The target was a bacterial acyl carrier protein: MTATENRLQELANENLNISGSADLDVGLSDSDVSSMDAVAFIKLVGKKFNVEIPPEDFAQITSLRALGAYLDAQSG

The starting binder was a nanobody: QVQLVESGGGLVQTGGSLRLSCAASGRSVSDYGYGWFRQAPGKEREFVSSISAGGGSTFYANSVKGRFTISRDNAKNTVYLQMNSLKAEDTAVYYCAAIAGSSLKGRDDELYDYWGQGTQVTVSS

The predicted pose of the binder on its target:
Amino acid sequence: MTATENRLQELANENLNISGSADLDVGLSDSDVSSMDAVAFIKLVGKKFNVEIPPEDFAQITSLRALGAYLDAQSG
Amino acid sequence: QVQLVESGGGLVQTGGSLRLSCAASGRSVSDYGYGWFRQAPGKEREFVSSISAGGGSTFYANSVKGRFTISRDNAKNTVYLQMNSLKAEDTAVYYCAAIAGSSLKGRDDELYDYWGQGTQVTVSS
């Protein structure tokens, strides 16, 4: 797991109400987490990583793994 | 827009009890989750408790578990924090906060979009 992925798991465990520990396959596309809760979480992650995540990009962010990949692509 | 007004703070002796209220007004306030946070002088603001929009899920900081109880009355659009067995370390300004969302744990204050002005709780021996 990357440092980004570790950080995302920590944030998810602190803030998402999911069964057990968050893994990278936790769904953010109205599956494991409601769309409203997912939007709030993605915004929080953007603040923590200092990355602006525009709403048009939320559709590609379907899991914690996808969010990690998104963040890594933005930071270069 | 959501407006939050806390009340019920005051001076209480160690071991005593207080009930804080957070009156919410605005559009669709029954669909919000709510949290209580507190800040003592010279310290960072810390999570105390939260309740989901439906009221089915509640969460607590370890330091307050068993002593504090969060609840909500959607008919009155009010969130309560019942604080029992108060200790000197509970002295702080207590803030109510709100976010649109149904089931978040809500431990991180950066999740919340709306905040009250705070109510002072002082616990004396």

The site comprised helical target residues, including N13, E14, N15, M36, D37, A40, K43, L44, K47 and K48, and the loop residues L16, N17 and S34. The nanobody met it mainly through CDR3. Binder S102, S103 and L104 gathered around target D37, and binder K105 lay along target N13 to N17. Binder D108 and E110 formed salt bridges with target K48, with binder L111 packed nearby. Numbering is sequential along each chain and follows no antibody scheme.

Every structure here, and every gain, loss or tie, was computed rather than measured. All mutations were in the binder, and each mutant was built on and compared with the running best, initially the starting nanobody.

For I99R with R107N, the predicted effect was negative. I99 had only grazed target A40, while R107 had packed against target E14 and hydrogen-bonded through its backbone to N15. The mutant could not be placed reliably on the target. A long, charged arginine may fit poorly beside A40, but neither mutation was tested alone.

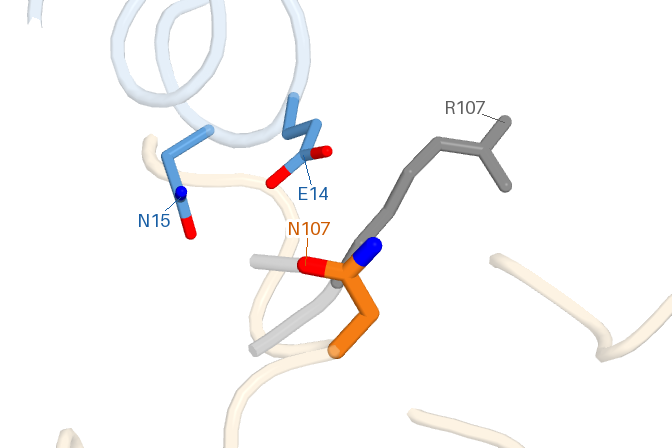
R107N near target E14 and N15, with the old side chain in gray, the new one in orange and target residues in blue. The close-ups each come from a single predicted structure, whose polar contacts are dashed; the text follows the consensus of the predictions, so the two can differ.

L104P and K105P together were predicted to impair binding severely. L104 had rested against target L16 and D37, and K105 had made a backbone-to-backbone hydrogen bond with target N15. No dependable binding mode emerged. Proline lacks an amide hydrogen and restricts the backbone, so consecutive prolines plausibly disrupted this stretch of the loop.

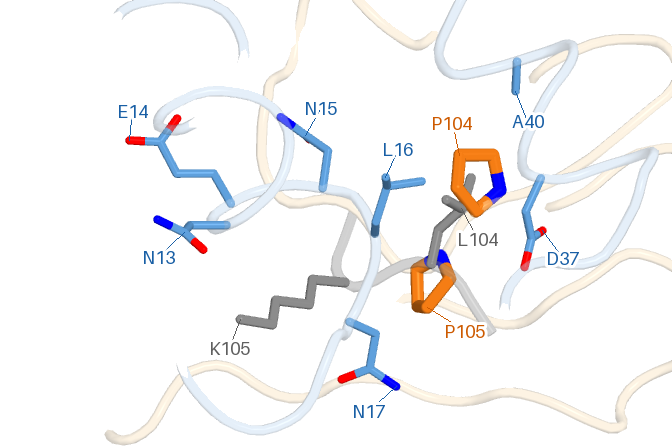
L104P and K105P with target N13 to N17, D37 and A40.

The mutant carrying S102Y and K105H scored far below the running best, and its position on the target was uncertain. Tyrosine added bulk where the backbone of S102 had bonded to target D37. Histidine probably could not copy the long, flexible lysine, which had packed along target E14 to N17 and bonded to the backbone of N13.

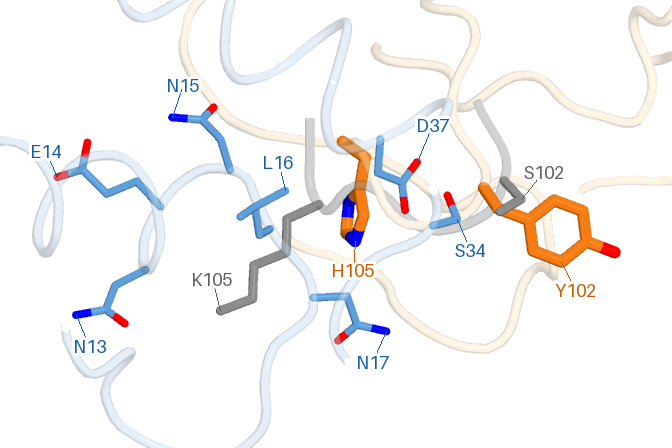
S102Y and K105H with target N13 to N17, S34 and D37.

With S103R and L104H, predicted affinity was much lower. S103 had hydrogen-bonded to target D37 through both side chain and backbone, and to N17 through its backbone. Arginine might seem a natural partner for D37, but the model found no convincing arrangement. Crowding at 103 or the loss of leucine's nonpolar surface at 104 could have been responsible.

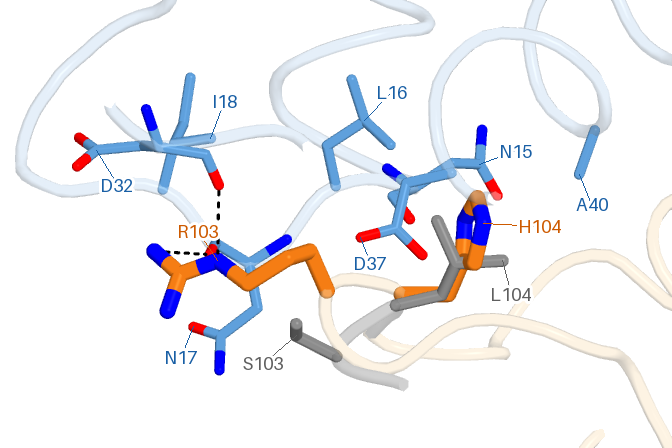
S103R and L104H near target L16, N17 and D37.

Next came L104I and K105V, whose predicted effect was strongly negative. The complex was too uncertain to show new contacts. Both replacements branch close to the backbone, which may have hindered the loop's fit against target L16 and D37, and valine is too short and nonpolar to reproduce lysine's reach along the target.

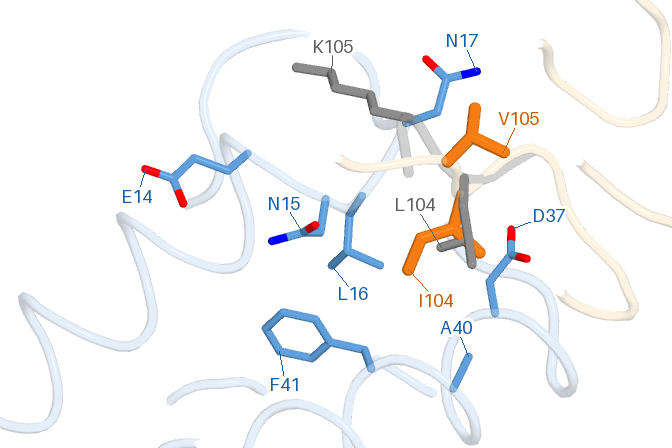
L104I and K105V with target E14 to N17, D37 and F41.

A100F with S103N was predicted to improve binding. Alanine had scarcely reached target M36, whereas F100 packed against it, a favorable pairing of an aromatic ring with methionine. N103 kept the backbone bond to target D37, gave up serine's side-chain bond to it, and bonded to target N17 with its amide side chain. Either change could have helped, and both were carried into the new running best.

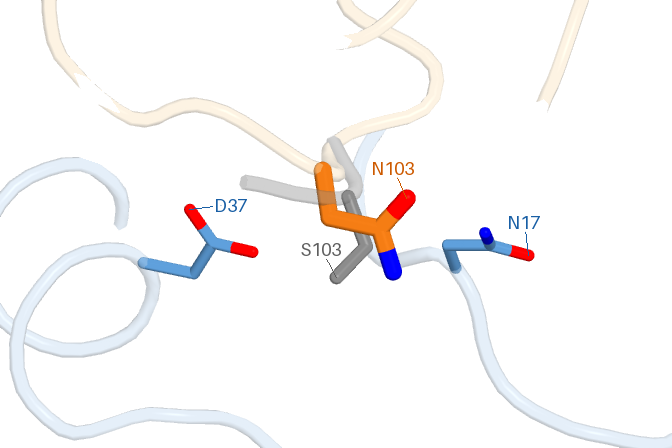
S103N with target N17 and D37.

Predicted affinity was lower with R107A and D108N. A107 retained the packing on target E14 and the backbone bond to N15. N108 added a side-chain bond and packing to target N15 but, being neutral, lost the salt bridge to K48. A hydrogen bond between binder S57 in CDR2 and target N17 also disappeared. These losses may have outweighed the gains, though the two mutations were not separated.

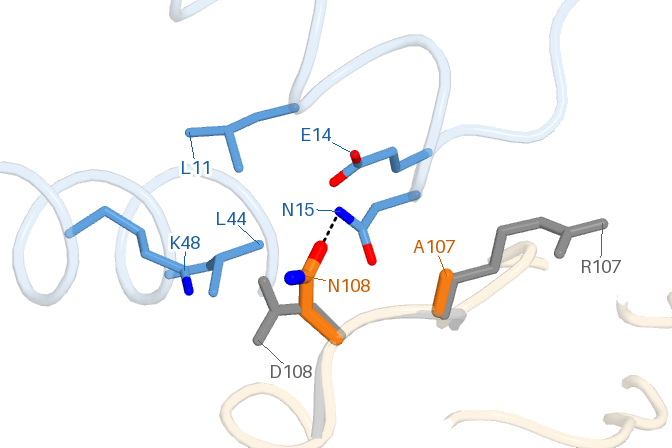
R107A and D108N with target E14, N15, L44 and K48.

L104M combined with G106P scored well below the running best and yielded no trustworthy complex. Methionine kept the hydrophobic character of the leucine that had packed on target L16 and D37. G106 had only brushed target E14 and N15, but glycine allows backbone angles that proline forbids, so the loop may have lost a needed turn.

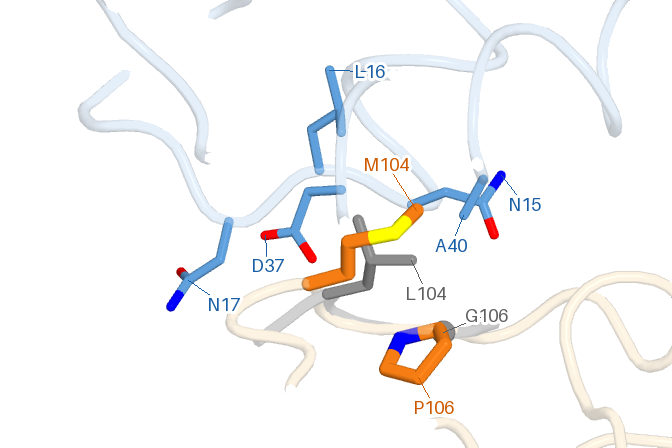
L104M and G106P near target N15, L16, N17 and D37.

For G101M with D108V, the predicted effect was again strongly negative, with no clear placement of the binder. G101 had been in marginal contact with target M36 and D37, where there may have been little room for methionine. Valine at 108 could offer nonpolar surface to target L44, but no polar group to N15 or K48.

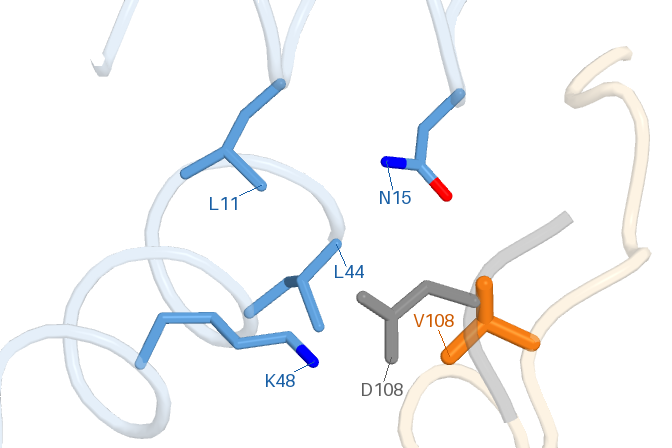
D108V with target L11, N15, L44 and K48.

L104F and D108S left predicted affinity about the same. F104 kept the packing on target L16 and D37 and extended it to A40. S108 lost the salt bridge to target K48 but gained a side-chain bond to N15. Elsewhere, binder S102 gained a bond to target D37 and binder N103 bonded to the backbone of target N17, while binder L111 lost its packing on target N15. Gains and losses apparently balanced, and the running best stayed as it was.

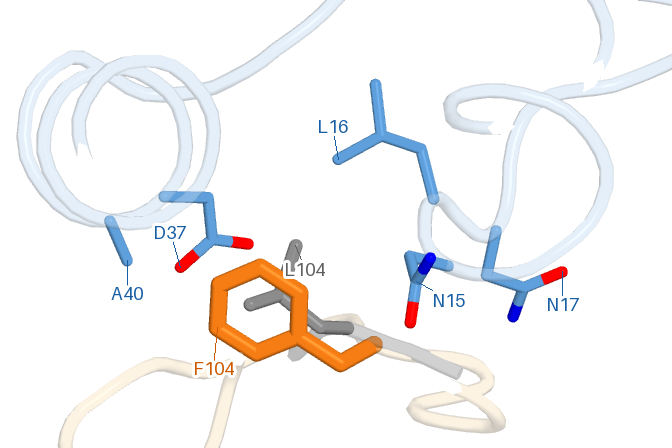
L104F with target N15, L16, N17, D37 and A40.

The pair S102N and N103S was predicted to impair binding. S102 hardly touched target D37 in the running best, whereas N102 packed on both M36 and D37, and binder E110 gained packing on target K48. Restoring serine at 103 traded the bond to target N17 for one to D37. This hinted that the amide's bond to N17 was useful, although N102 could also have carried a cost.

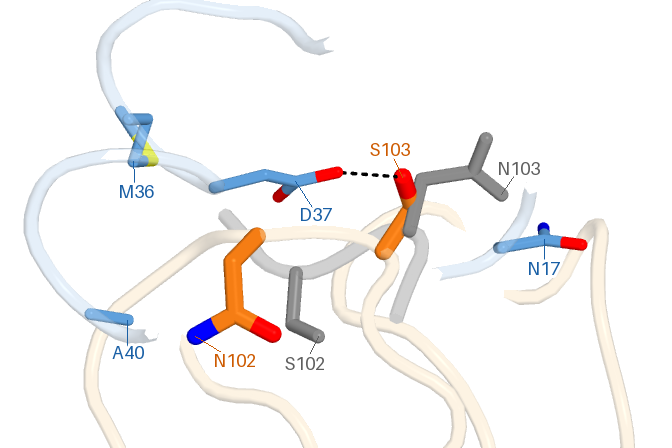
S102N and N103S with target N17, M36 and D37.

With N103L and K105G, the design scored far below the running best and had no well-defined position on the target. Leucine could not make asparagine's side-chain bond to target N17. Glycine removed the entire side chain that had lain along target E14 to N17, and probably loosened the loop as well.

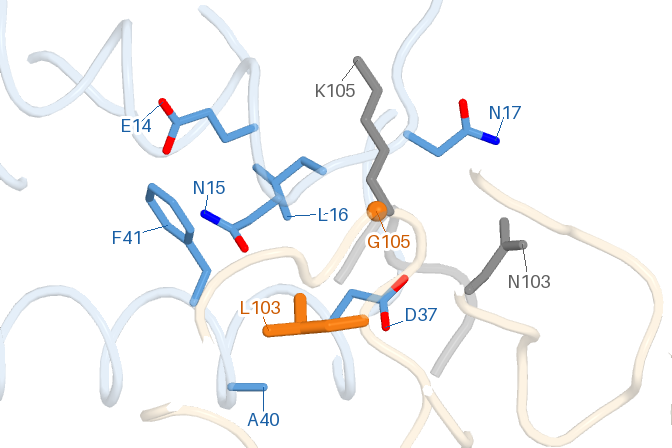
N103L and K105G with target E14 to N17 and D37.

G106T with L111I gave a large drop in predicted affinity. L111 had packed against target N15, A40 and L44, and isoleucine presents the same volume in a different shape. With no credible model of the complex, the cause remained open, but this mutant too had replaced the flexible G106 with a more restricted residue.

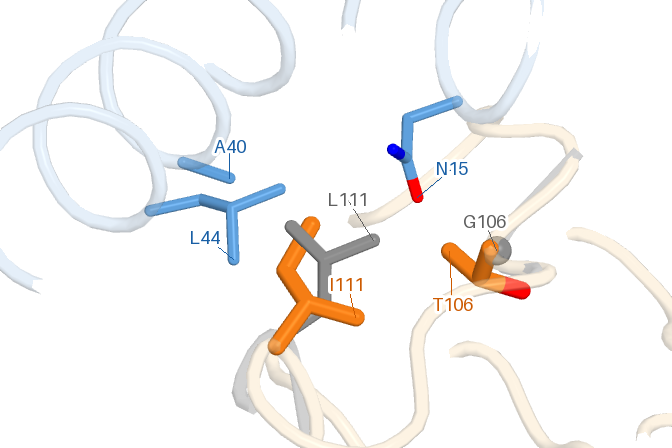
G106T and L111I near target N15, A40 and L44.

S28T and S102D were predicted to improve binding greatly. Position 28, in CDR1, made no lasting target contact with either side chain. D102 packed on target S34 and M36 and made a backbone bond to D37, despite bringing like charges together. Binder D113 gained a salt bridge to target K43 and binder E110 packed on target K48, while binder L111 lost its packing on target N15.

D102 was the likelier contributor, though it was not tested alone. A carboxylate can sit favorably near the start of a helix, as here beside M36, which might explain why it was accommodated so close to D37. Both mutations entered the running best.

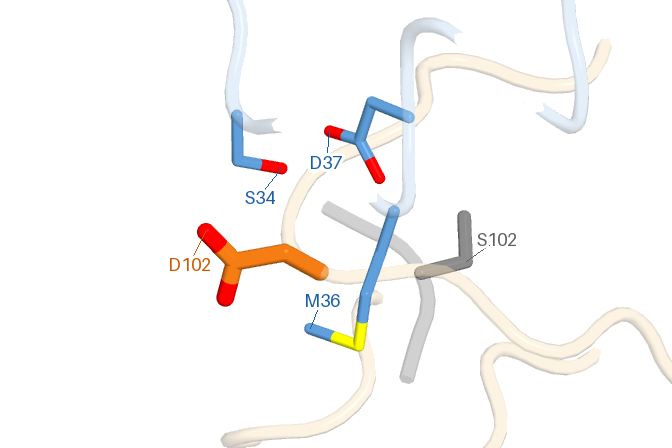
S102D with target S34, M36 and D37.

The predicted effect of V29I with D109S was neutral. Neither position held a steady contact with the target before or after, so the extra carbon and the lost charge apparently mattered little to the interface. The mutations were not kept.

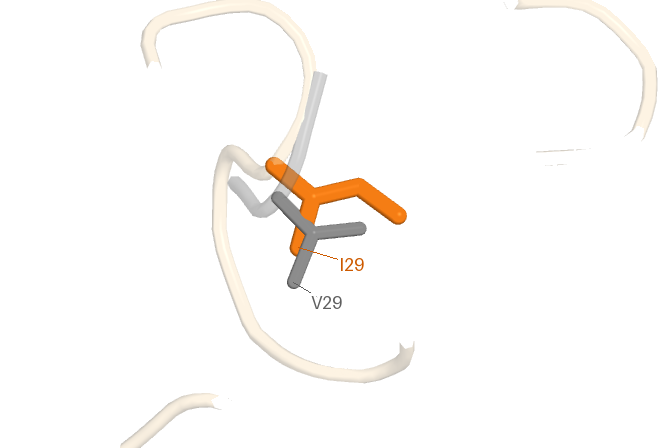
V29I, with no target residue close enough to be drawn.

Predicted affinity was far lower for N103K with L104Y, and the binding mode was unresolved. N103 had bonded to and packed on target N17, while L104 had packed on D37. Phenylalanine had been accommodated at 104 in an earlier mutant, so ring size alone was an unlikely explanation. Tyrosine's hydroxyl or the long, charged lysine may have fitted poorly.

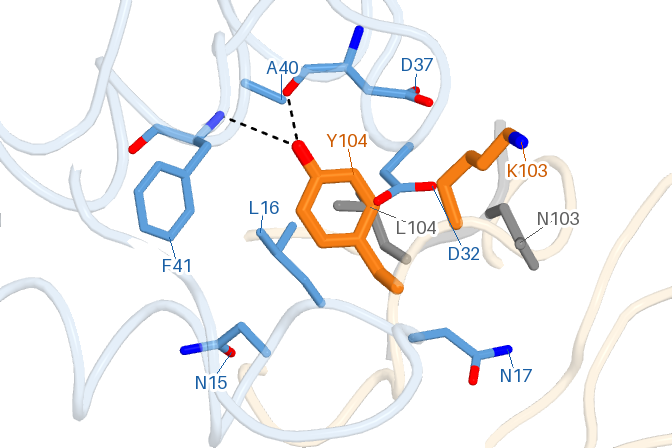
N103K and L104Y with target L16, N17, D37 and F41.

F100I and L111D had a strongly negative predicted effect, leaving no reliable picture of the interface. Isoleucine removed the ring that had packed on target M36. Aspartate put a charge where leucine had covered target A40 and L44, probably a costly exchange on a nonpolar surface.

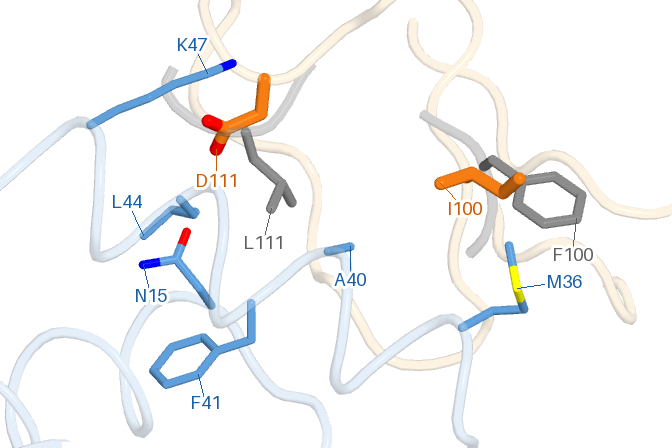
F100I and L111D with target M36, A40 and L44.

D102F with L104I scored far below the running best. F102 kept the packing on target M36 and the backbone bond to D37 but lost contact with S34, and the salt bridge between binder D113 and target K43 vanished. I104 still packed on target D37. Removing the like-charge pairing thus brought no net benefit in this mutant, although the contacts only partly explained so large a drop.

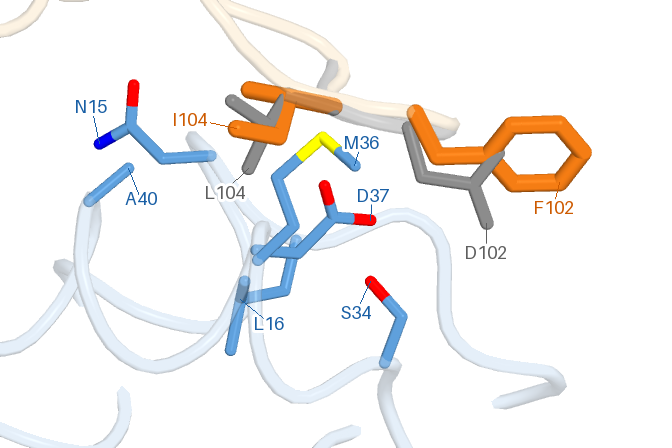
D102F and L104I with target S34, M36, D37 and A40.

The overall best carried S28T, A100F, S102D and S103N. It scored far above the starting nanobody, and its interface was predicted with confidence: QVQLVESGGGLVQTGGSLRLSCAASGRTVSDYGYGWFRQAPGKEREFVSSISAGGGSTFYANSVKGRFTISRDNAKNTVYLQMNSLKAEDTAVYYCAAIFGDNLKGRDDELYDYWGQGTQVTVSS

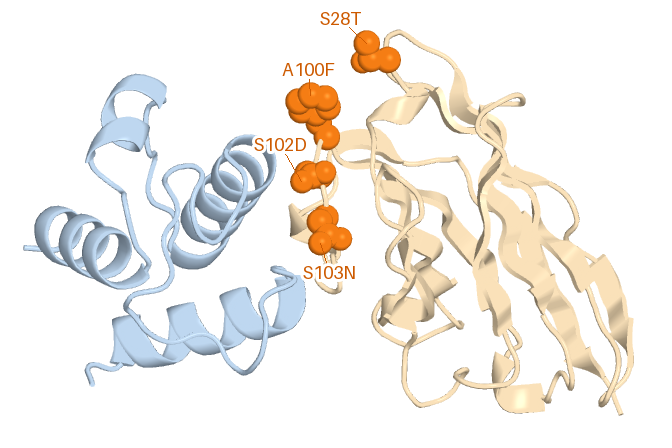
The final complex, with the target in pale blue, the binder in pale orange and the side chains that differ from the start as orange spheres.

The predictions favored a CDR3 that combined nonpolar packing with closely fitted polar contacts, though paired mutations left individual preferences tentative. They favored an aromatic F100 against target M36, a short acidic D102 beside target S34 and M36, and an amide at N103 for target N17, which binder S57 and F59 also contacted. Position 104 suited leucine, or possibly phenylalanine, against target D37. The long K105 lay along target N13 to N17, followed by a flexible G106 and by R107, whose backbone bonded to target N15. Binder I99 and L111 covered target A40, with L111 also reaching L44. Acidic D108 and E110 paired with target K48, and D113 with target K43, although the charge at 108 could be lost without net cost in the mutant with F104 and S108.

The predictions disfavored mutants that replaced K105 or G106, put proline or isoleucine at 104, placed aromatic rings at 102 or long basic side chains at 103, or set a charge against the nonpolar patch of target A40 and L44.